# Designing a minibinder for the ATP synthase epsilon chain

The target is the epsilon chain of ATP synthase, part of the enzyme's central stalk. Its site combines a largely hydrophobic face of β-strands with loops bearing acidic side chains.

Target sequence: MADTLKLEIVTPESKIYSEDVEMVTLPGSEGEAGIYPNHVPLMTQVQAGEIVVSRDGNEEIVAIGEGFAEVTGEHVAILTDNAANSGDIDEAAAEQAKAKAEQRLQEGGDISEDEARALNQAVLYSQAQIKAKRRKRG

Starting binder, a helical protein of 68 residues: MTKEELLEYTEELMRRVKEFIFDPKQREVAEARLEFLERLLKGMSEPSALRFAERFLRYIEREVEENQ

This is the structural model for those sequences.
């Protein structure tokens, strides 16, 4: 039985995470999903939010946008529009992106359901970036 | 775009990746992304999956064009 799984987080531009990990928590569309080694095969949608990674007894946080995860017993691959490791986050840029998306939603008007969904996902991704950057050490 | 059109687009991009991306590491990454999208499109029909696949394919196409 495997003690770790390979976690890969991929955007169109790059692979921003690639490590053997003990467990990963995904921001699923119906709530958080904990993935351990030897998990049954699964293809599922993920929401913008935080990926919480358990590796070597520590927690690591990756902010992601919406996307899809493919899970097997030894591997999790996440394809997402956006992702950032907490150490690489520009908090000021994330705050501005959040404010812009919130302002567009607040102004309303002729926003389609698809556009509103995209704006809400942008808010969630920006919030995840801000939280990841501000997280207290435990 | 329809599911069938997105699958054709994925197939075309796979051909272009193999033809125009010569760096083995870059090519393998692009191929893996396209294979993932193919499995997604074949396994799911939800509008959100189709929209995601289309956005991701457009990003990949821009990368391929930059290598041509």
């Amino acid at each position: 039985m495997a003690d770790t799984l390979k976690l890969e987080i991929v955007t169109p531009e790059s692979k921003i995470y690639s490590e053997d990990v003990e467990m990963v928590t995904l921001p699923g569309s119906e709530g958080e999903a904990g993935i351990y080694p030897n998990h049954v095969p699964l293809m599922t949608q993920v929401q913008a939010g935080e990926i919480v990674v358990s590796r070597d007894g520590n927690e690591e946080i990756v902010a992601i946008g919406e996307g899809f995860a493919e899970v097997t017993g030894e591997h999790v691959a996440i394809l997402t529009d956006n992702a950032a490791n907490s150490g690489d986050i520009d908090e000021a840029a994330a705050e501005q992106a959040k404010a812009k998306a919130e302002q567009r939603l607040q102004e309303g008007g002729d926003i389609s359901e698809d556009e509103a969904r995209a704006l809400n996902q942008a808010v969630l991704y920006s919030q995840a970036q801000i939280k990841a950057k501000r997280r207290k050490r435990g | 775009m329809t599911k069938e059109e997105l699958l054709e687009y994925t197939e075309e991009l796979m051909r272009r990746v193999k033809e125009f991306i010569f760096d083995p590491k870059q090519r393998e990454v692009a191929e893996a992304r396209l294979e993932f999208l193919e499995r997604l499109l074949k396994g799911m029909s939800e509008p959100s999956a189709l929209r995601f696949a289309e956005r991701f394919l457009r990003y990949i196409e821009r990368e391929v064009e930059e290598n041509q």

All structures and binding effects here are computed, not measured. Every mutation is made in the binder, on the running best.

## Step 1: Phe36→Tyr

Phe36, in binder helix 2, rests against target Phe68, Glu70, Ala77 and Leu79. How would you describe the impact of Phe36→Tyr on binding?

Prediction: Negative, most likely. No reliable bound arrangement emerges, and Phe36 stays. The added hydroxyl may be hard to accommodate in this mostly nonpolar patch.

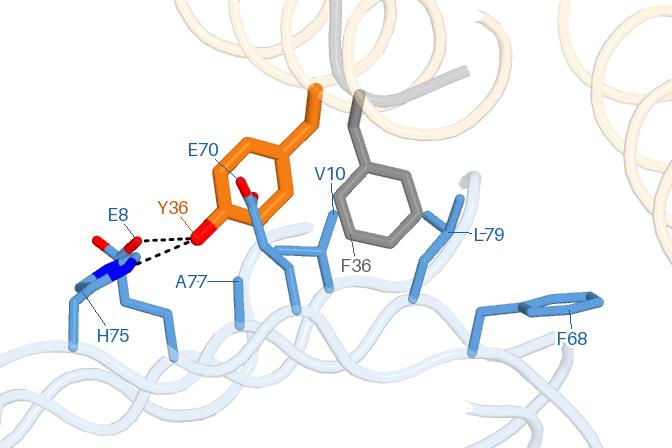
Phe36→Tyr, with the old side chain gray, the new one orange, and target residues including Phe68, Glu70 and Leu79 blue. Here and below, any dashes link polar atoms that lie close in one sampled model; a bond that most other predictions lack is treated as absent in the text.

## Step 2: Phe36→Gln

Phe36→Gln puts an amide in place of the ring on that same patch. Would this variant be a stronger or a weaker candidate?

Prediction: Weaker, it seems. Its placement is uncertain, and it is dropped. Glutamine probably cannot replace the ring's broad hydrophobic surface.

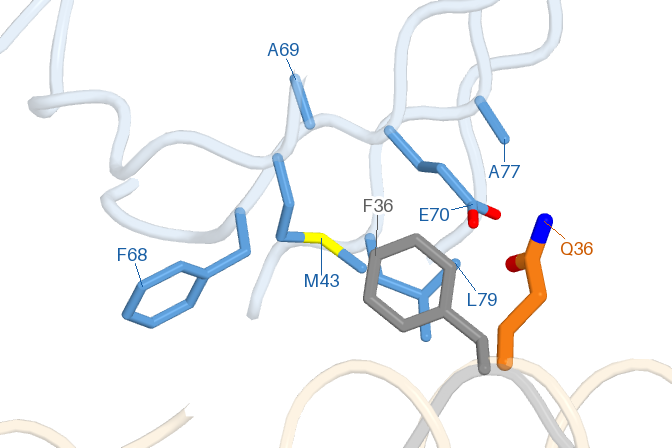
Phe36→Gln, laid onto the earlier design's pose, with target Phe68, Ala77 and Leu79.

## Step 3: Arg39→Asn

Arg39, in binder helix 2, forms a salt bridge with target Glu70. Might the Arg39→Asn variant bind more poorly?

Prediction: Yes, poorer binding is expected. The variant cannot be placed with confidence, and Arg39 stays. The interface as it stands may depend on a charge pair that neutral asparagine cannot supply.

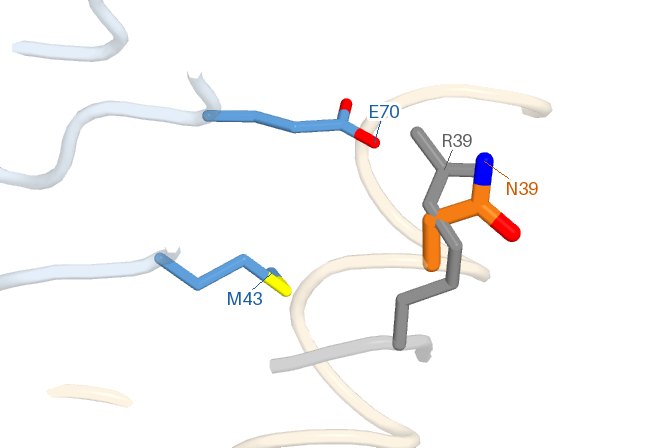
Arg39→Asn beside target Met43 and Glu70.

## Step 4: Phe52→Gln

Phe52, in binder helix 3, lies against target Gly67, Phe68, Leu79 and Thr80. Does Phe52→Gln give the target a stronger partner than the running best?

Prediction: No, a weaker one is expected. The modelled complex is unreliable, and Phe52 is kept. A polar amide probably covers this hydrophobic surface poorly.

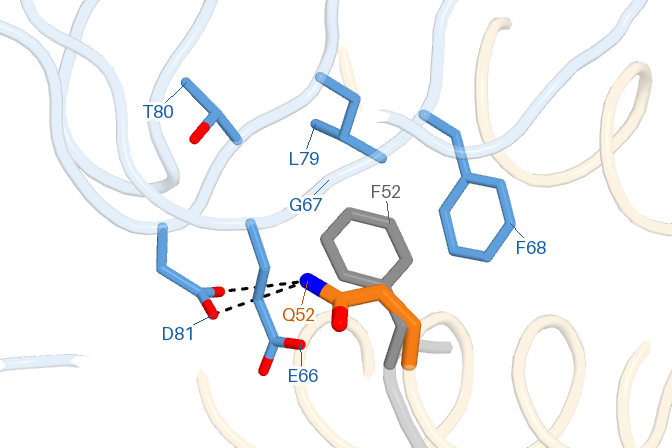
Phe52→Gln with target Gly67, Phe68, Leu79 and Thr80.

## Step 5: Phe36→Glu

Phe36→Glu introduces an acid where the binder's ring meets target Phe68, Glu70, Ala77 and Leu79. Does it leave the target bound more firmly?

Prediction: No, less firmly. No dependable pose is found, and the starting design remains the running best. Burying a charge near target Glu70 is probably costly, and all three replacements are more polar than phenylalanine.

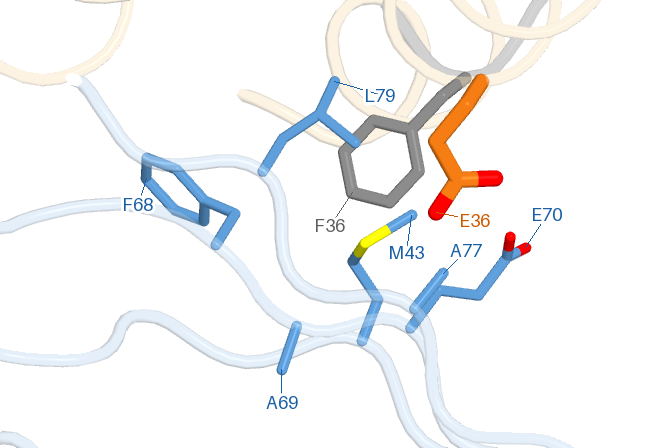
Phe36→Glu, laid onto the earlier design's pose, with target Phe68, Glu70 and Leu79.

## Step 6: Tyr59→Arg

Tyr59, in binder helix 3, touches Pro12 in a target loop. What impact would Tyr59→Arg have on binding?

Prediction: Positive, most likely, and by a large margin. Arg59 still touches Pro12, forms salt bridges with target Glu13 and Asp81, and hydrogen-bonds to Asp81's backbone. Binder Phe36, Ile60 and Glu63 gain contacts with target Ala69, Pro12 and Glu13, respectively. The long, positive side chain probably anchors the helix between the acidic loops. This variant becomes the running best.

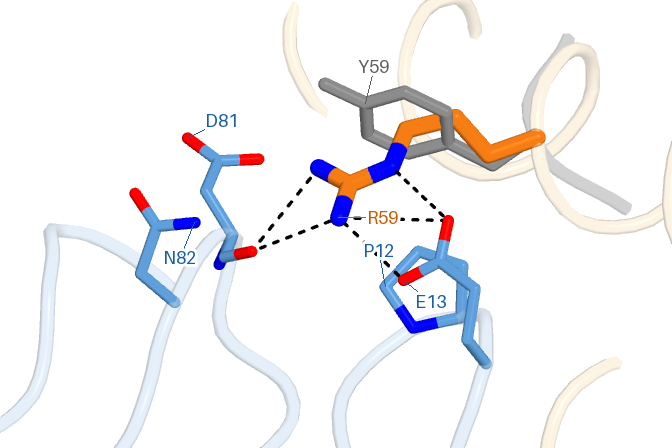
Tyr59→Arg among target Pro12, Glu13 and Asp81.

## Step 7: Arg55→Lys

Arg55, in binder helix 3, pairs with target Glu66 and Asp81 but sits near the target's positive Arg117. Would Arg55→Lys make a stronger or a weaker candidate?

Prediction: Neither; it seems equivalent. Lys55 only grazes those acids, while binder Arg59 gains packing against Asp81. The salt bridges from position 55 may add little overall. Arg55 stays.

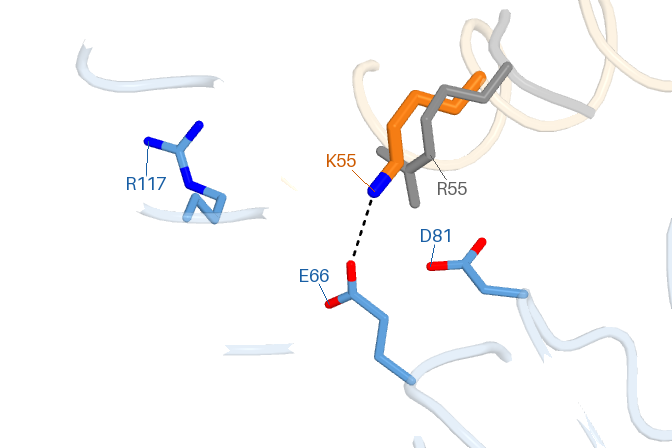
Arg55→Lys with target Glu66, Asp81 and Arg117.

## Step 8: Met44→Tyr

Met44, in a binder loop, contacts target Phe68. Might Met44→Tyr be expected to weaken binding?

Prediction: No; binding should be similar. Tyr44 lies against target Met43 and Phe68 and hydrogen-bonds to Met43's backbone. That bond may only repay the cost of taking the hydroxyl out of water. Met44 is retained.

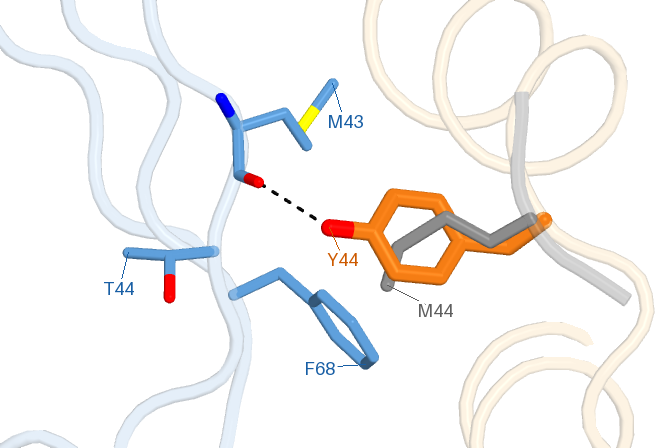
Met44→Tyr beside target Met43, Thr44 and Phe68.

## Step 9: Glu63→Ala

Glu63, in binder helix 3, touches target Glu13, bringing like charges together. Does Glu63→Ala give the target a stronger partner?

Prediction: No, an equivalent one is expected. Ala63 makes no lasting contact with the target, so lost packing may offset any relief from repulsion. The mutation is not kept.

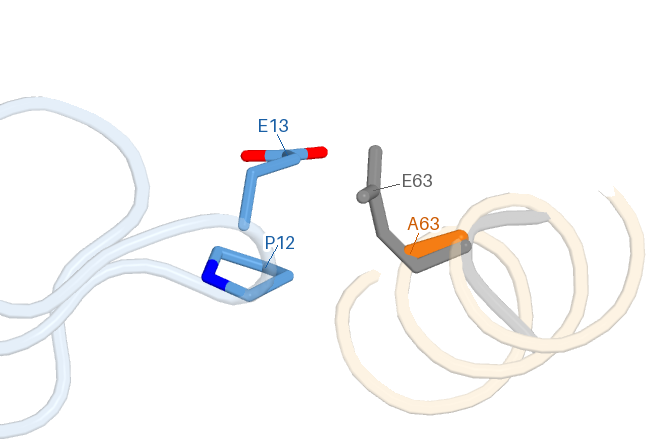
Glu63→Ala with target Pro12 and Glu13.

## Step 10: Arg33→Ala

Arg33, in binder helix 2, presses against target Val10 and Pro12 and hydrogen-bonds to the backbone of Thr11 and Pro12. Does Arg33→Ala leave the target bound more firmly than the running best does?

Prediction: Yes, more firmly, as modelled. Ala33 only brushes target Leu79. Binder Val29 gains contact with target Lys15, while binder Phe56 loses contact with target Thr80. Removing a bulky, charged side chain may let the helix settle better, outweighing the lost hydrogen bonds. Ala33 is carried forward.

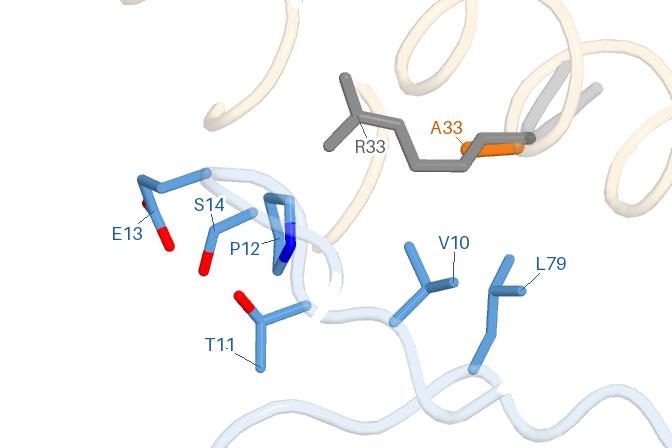
Arg33→Ala with target Val10, Thr11, Pro12 and Leu79.

## Step 11: Phe56→Met

Phe56, in binder helix 3, sits against target Thr11, Pro12 and Leu79. How would you describe the impact of Phe56→Met?

Prediction: Positive, most likely. Met56 contacts target Pro12, Leu79 and Asp81. Binder Glu28 gains a salt bridge with target Lys15, and binder Val29 and Ala33 settle against target Glu13 and Leu79, respectively. Binder Arg51 no longer lies near target Arg117, and binder Phe52 loses contact with Asp81. Flexible yet hydrophobic, methionine may allow helix 2 a closer fit. Met56 joins the running best.

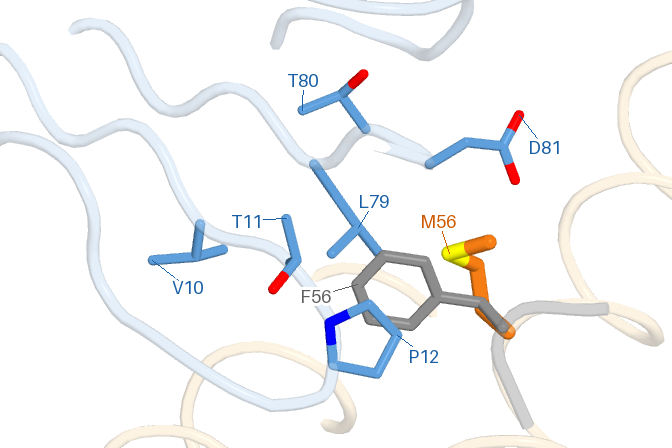
Phe56→Met among target Thr11, Pro12, Leu79 and Asp81.

## Step 12: Leu37→Asp

Leu37, in binder helix 2, leans on target Leu79. Would the Leu37→Asp variant be a stronger or a weaker candidate?

Prediction: Neither; it seems equivalent. Asp37 scarcely reaches Leu79, and binder Ala33 loses its packing there. Position 37 may be peripheral enough to tolerate a charge. Leu37 stays.

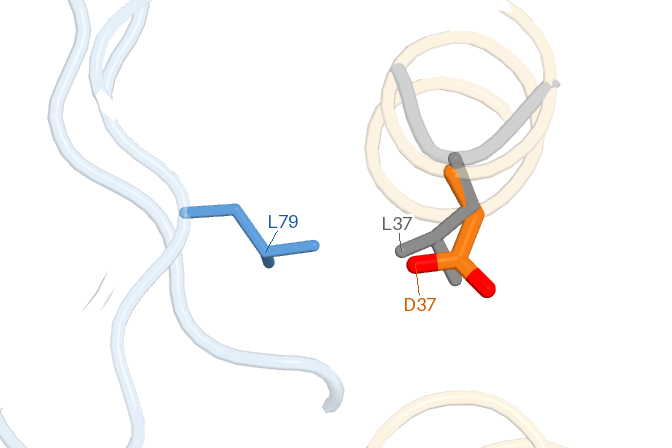
Leu37→Asp beside target Leu79.

## Step 13: Arg39→Asn

Binder Arg39 now has both packing and a salt bridge with target Glu70. Might Arg39→Asn bind more poorly in this background?

Prediction: No; binding should be similar. Asn39 still touches Glu70 and hydrogen-bonds to it. The contrast with step 3 suggests that the mutations adopted since then make this salt bridge dispensable. The running best keeps Arg39.

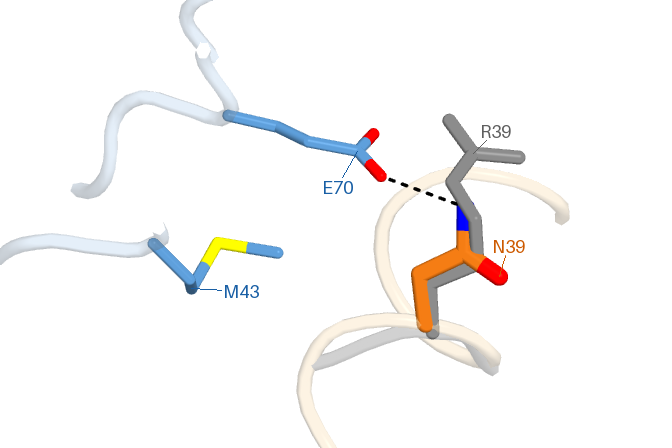
Arg39→Asn with target Met43 and Glu70.

## Step 14: Ser48→Thr

Ser48, in binder helix 3, makes only glancing contact with target Gln45 and Phe68. Does Ser48→Thr give the target a stronger partner?

Prediction: No, an equivalent one is expected. Thr48 skims the same residues, so its extra methyl group probably buries little surface. Ser48 remains.

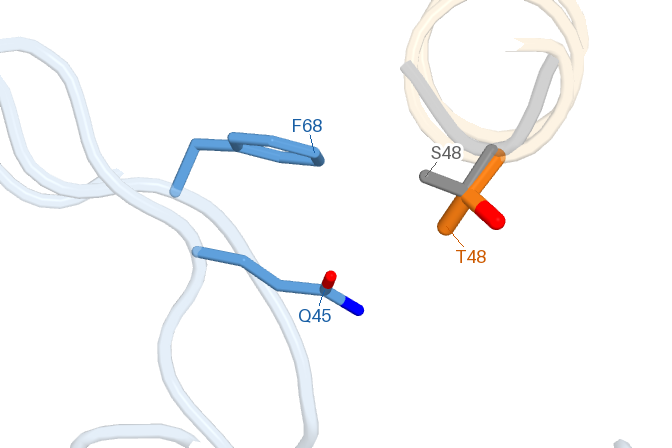
Ser48→Thr near target Gln45 and Phe68.

## Step 15: Arg55→Lys

Binder Arg55 still bridges to target Glu66 and Asp81, near Arg117. With Ala33 and Met56 now in the binder, does Arg55→Lys leave the target bound more firmly?

Prediction: No, about as firmly. This time Lys55 keeps the salt bridges, while binder Arg59 trades its Asp81 bridge for packing. Binder Ser48 hydrogen-bonds to target Gln45, binder Arg51 approaches Arg117, and binder Val29 leaves target Lys15. These shifts may cancel out. Arg55 is kept.

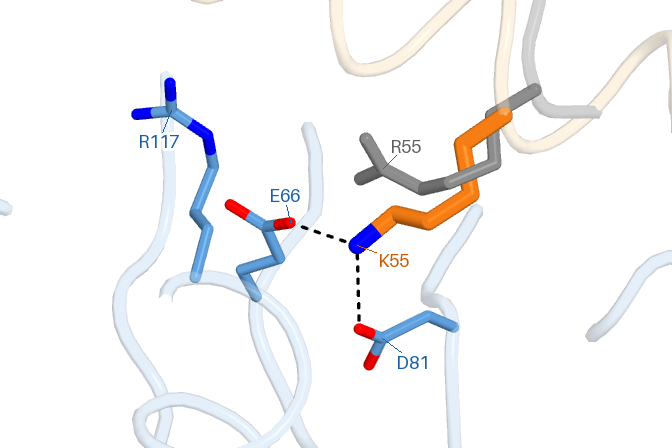
Arg55→Lys beside target Glu66, Asp81 and Arg117.

## Step 16: Val29→Ala

Val29, in binder helix 2, lies along target Glu13, Ser14 and Lys15. What impact would Val29→Ala have on binding?

Prediction: Negligible, most likely. Ala29 keeps only the Ser14 contact. Binder Ala32 meets target Val10, while binder Phe52 loses target Thr80. This edge seems able to adjust to a smaller side chain. Val29 stays.

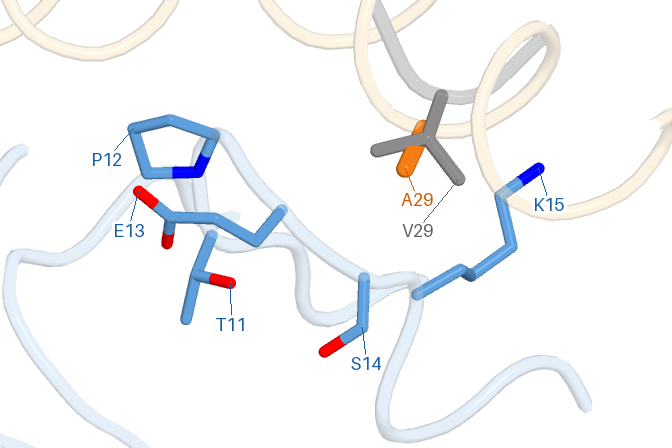
Val29→Ala with target Glu13, Ser14 and Lys15.

## Step 17: Arg55→Asn

Arg55→Asn removes the binder charge that pairs with target Glu66 and Asp81 near Arg117. Would this candidate be stronger or weaker?

Prediction: Neither; it seems equivalent. Asn55 has no persistent target contact. Binder Arg51 comes up against Arg117, and binder Arg59 swaps its Asp81 salt bridge for packing. As with lysine, the result suggests that position 55 contributes little net attraction. The running best is unchanged.

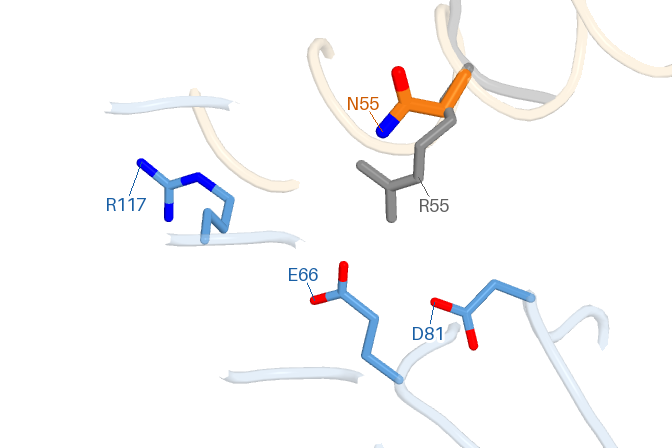
Arg55→Asn with target Glu66, Asp81 and Arg117.

## What this target wants from a binder

The best design overall carries Arg33→Ala, Phe56→Met and Tyr59→Arg. It has a confidently modelled interface and is predicted to bind far better than the starting design.

Final sequence: MTKEELLEYTEELMRRVKEFIFDPKQREVAEAALEFLERLLKGMSEPSALRFAERMLRRIEREVEENQ

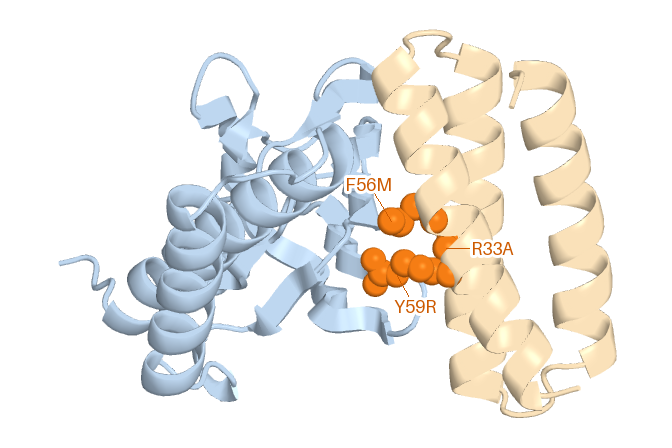
The final complex, with the target pale blue, the binder pale orange, and the side chains from Arg33→Ala, Phe56→Met and Tyr59→Arg as orange spheres.

The predictions favor phenylalanine at binder positions 36 and 52, covering the hydrophobic face around target Phe68 and Leu79. Beside this core, they prefer arginine at binder position 59 to reach target Glu13 and Asp81, flexible methionine at binder position 56, and small alanine at 33.

Binder positions 29, 37, 44, 48, 55 and 63 tolerate the substitutions tried, and the salt bridge from 39 appears to matter in the starting design but not in the final one. The predictions argue against more polar side chains at 36 and 52, even tyrosine at 36, and against bulky arginine at 33, despite its hydrogen bonds.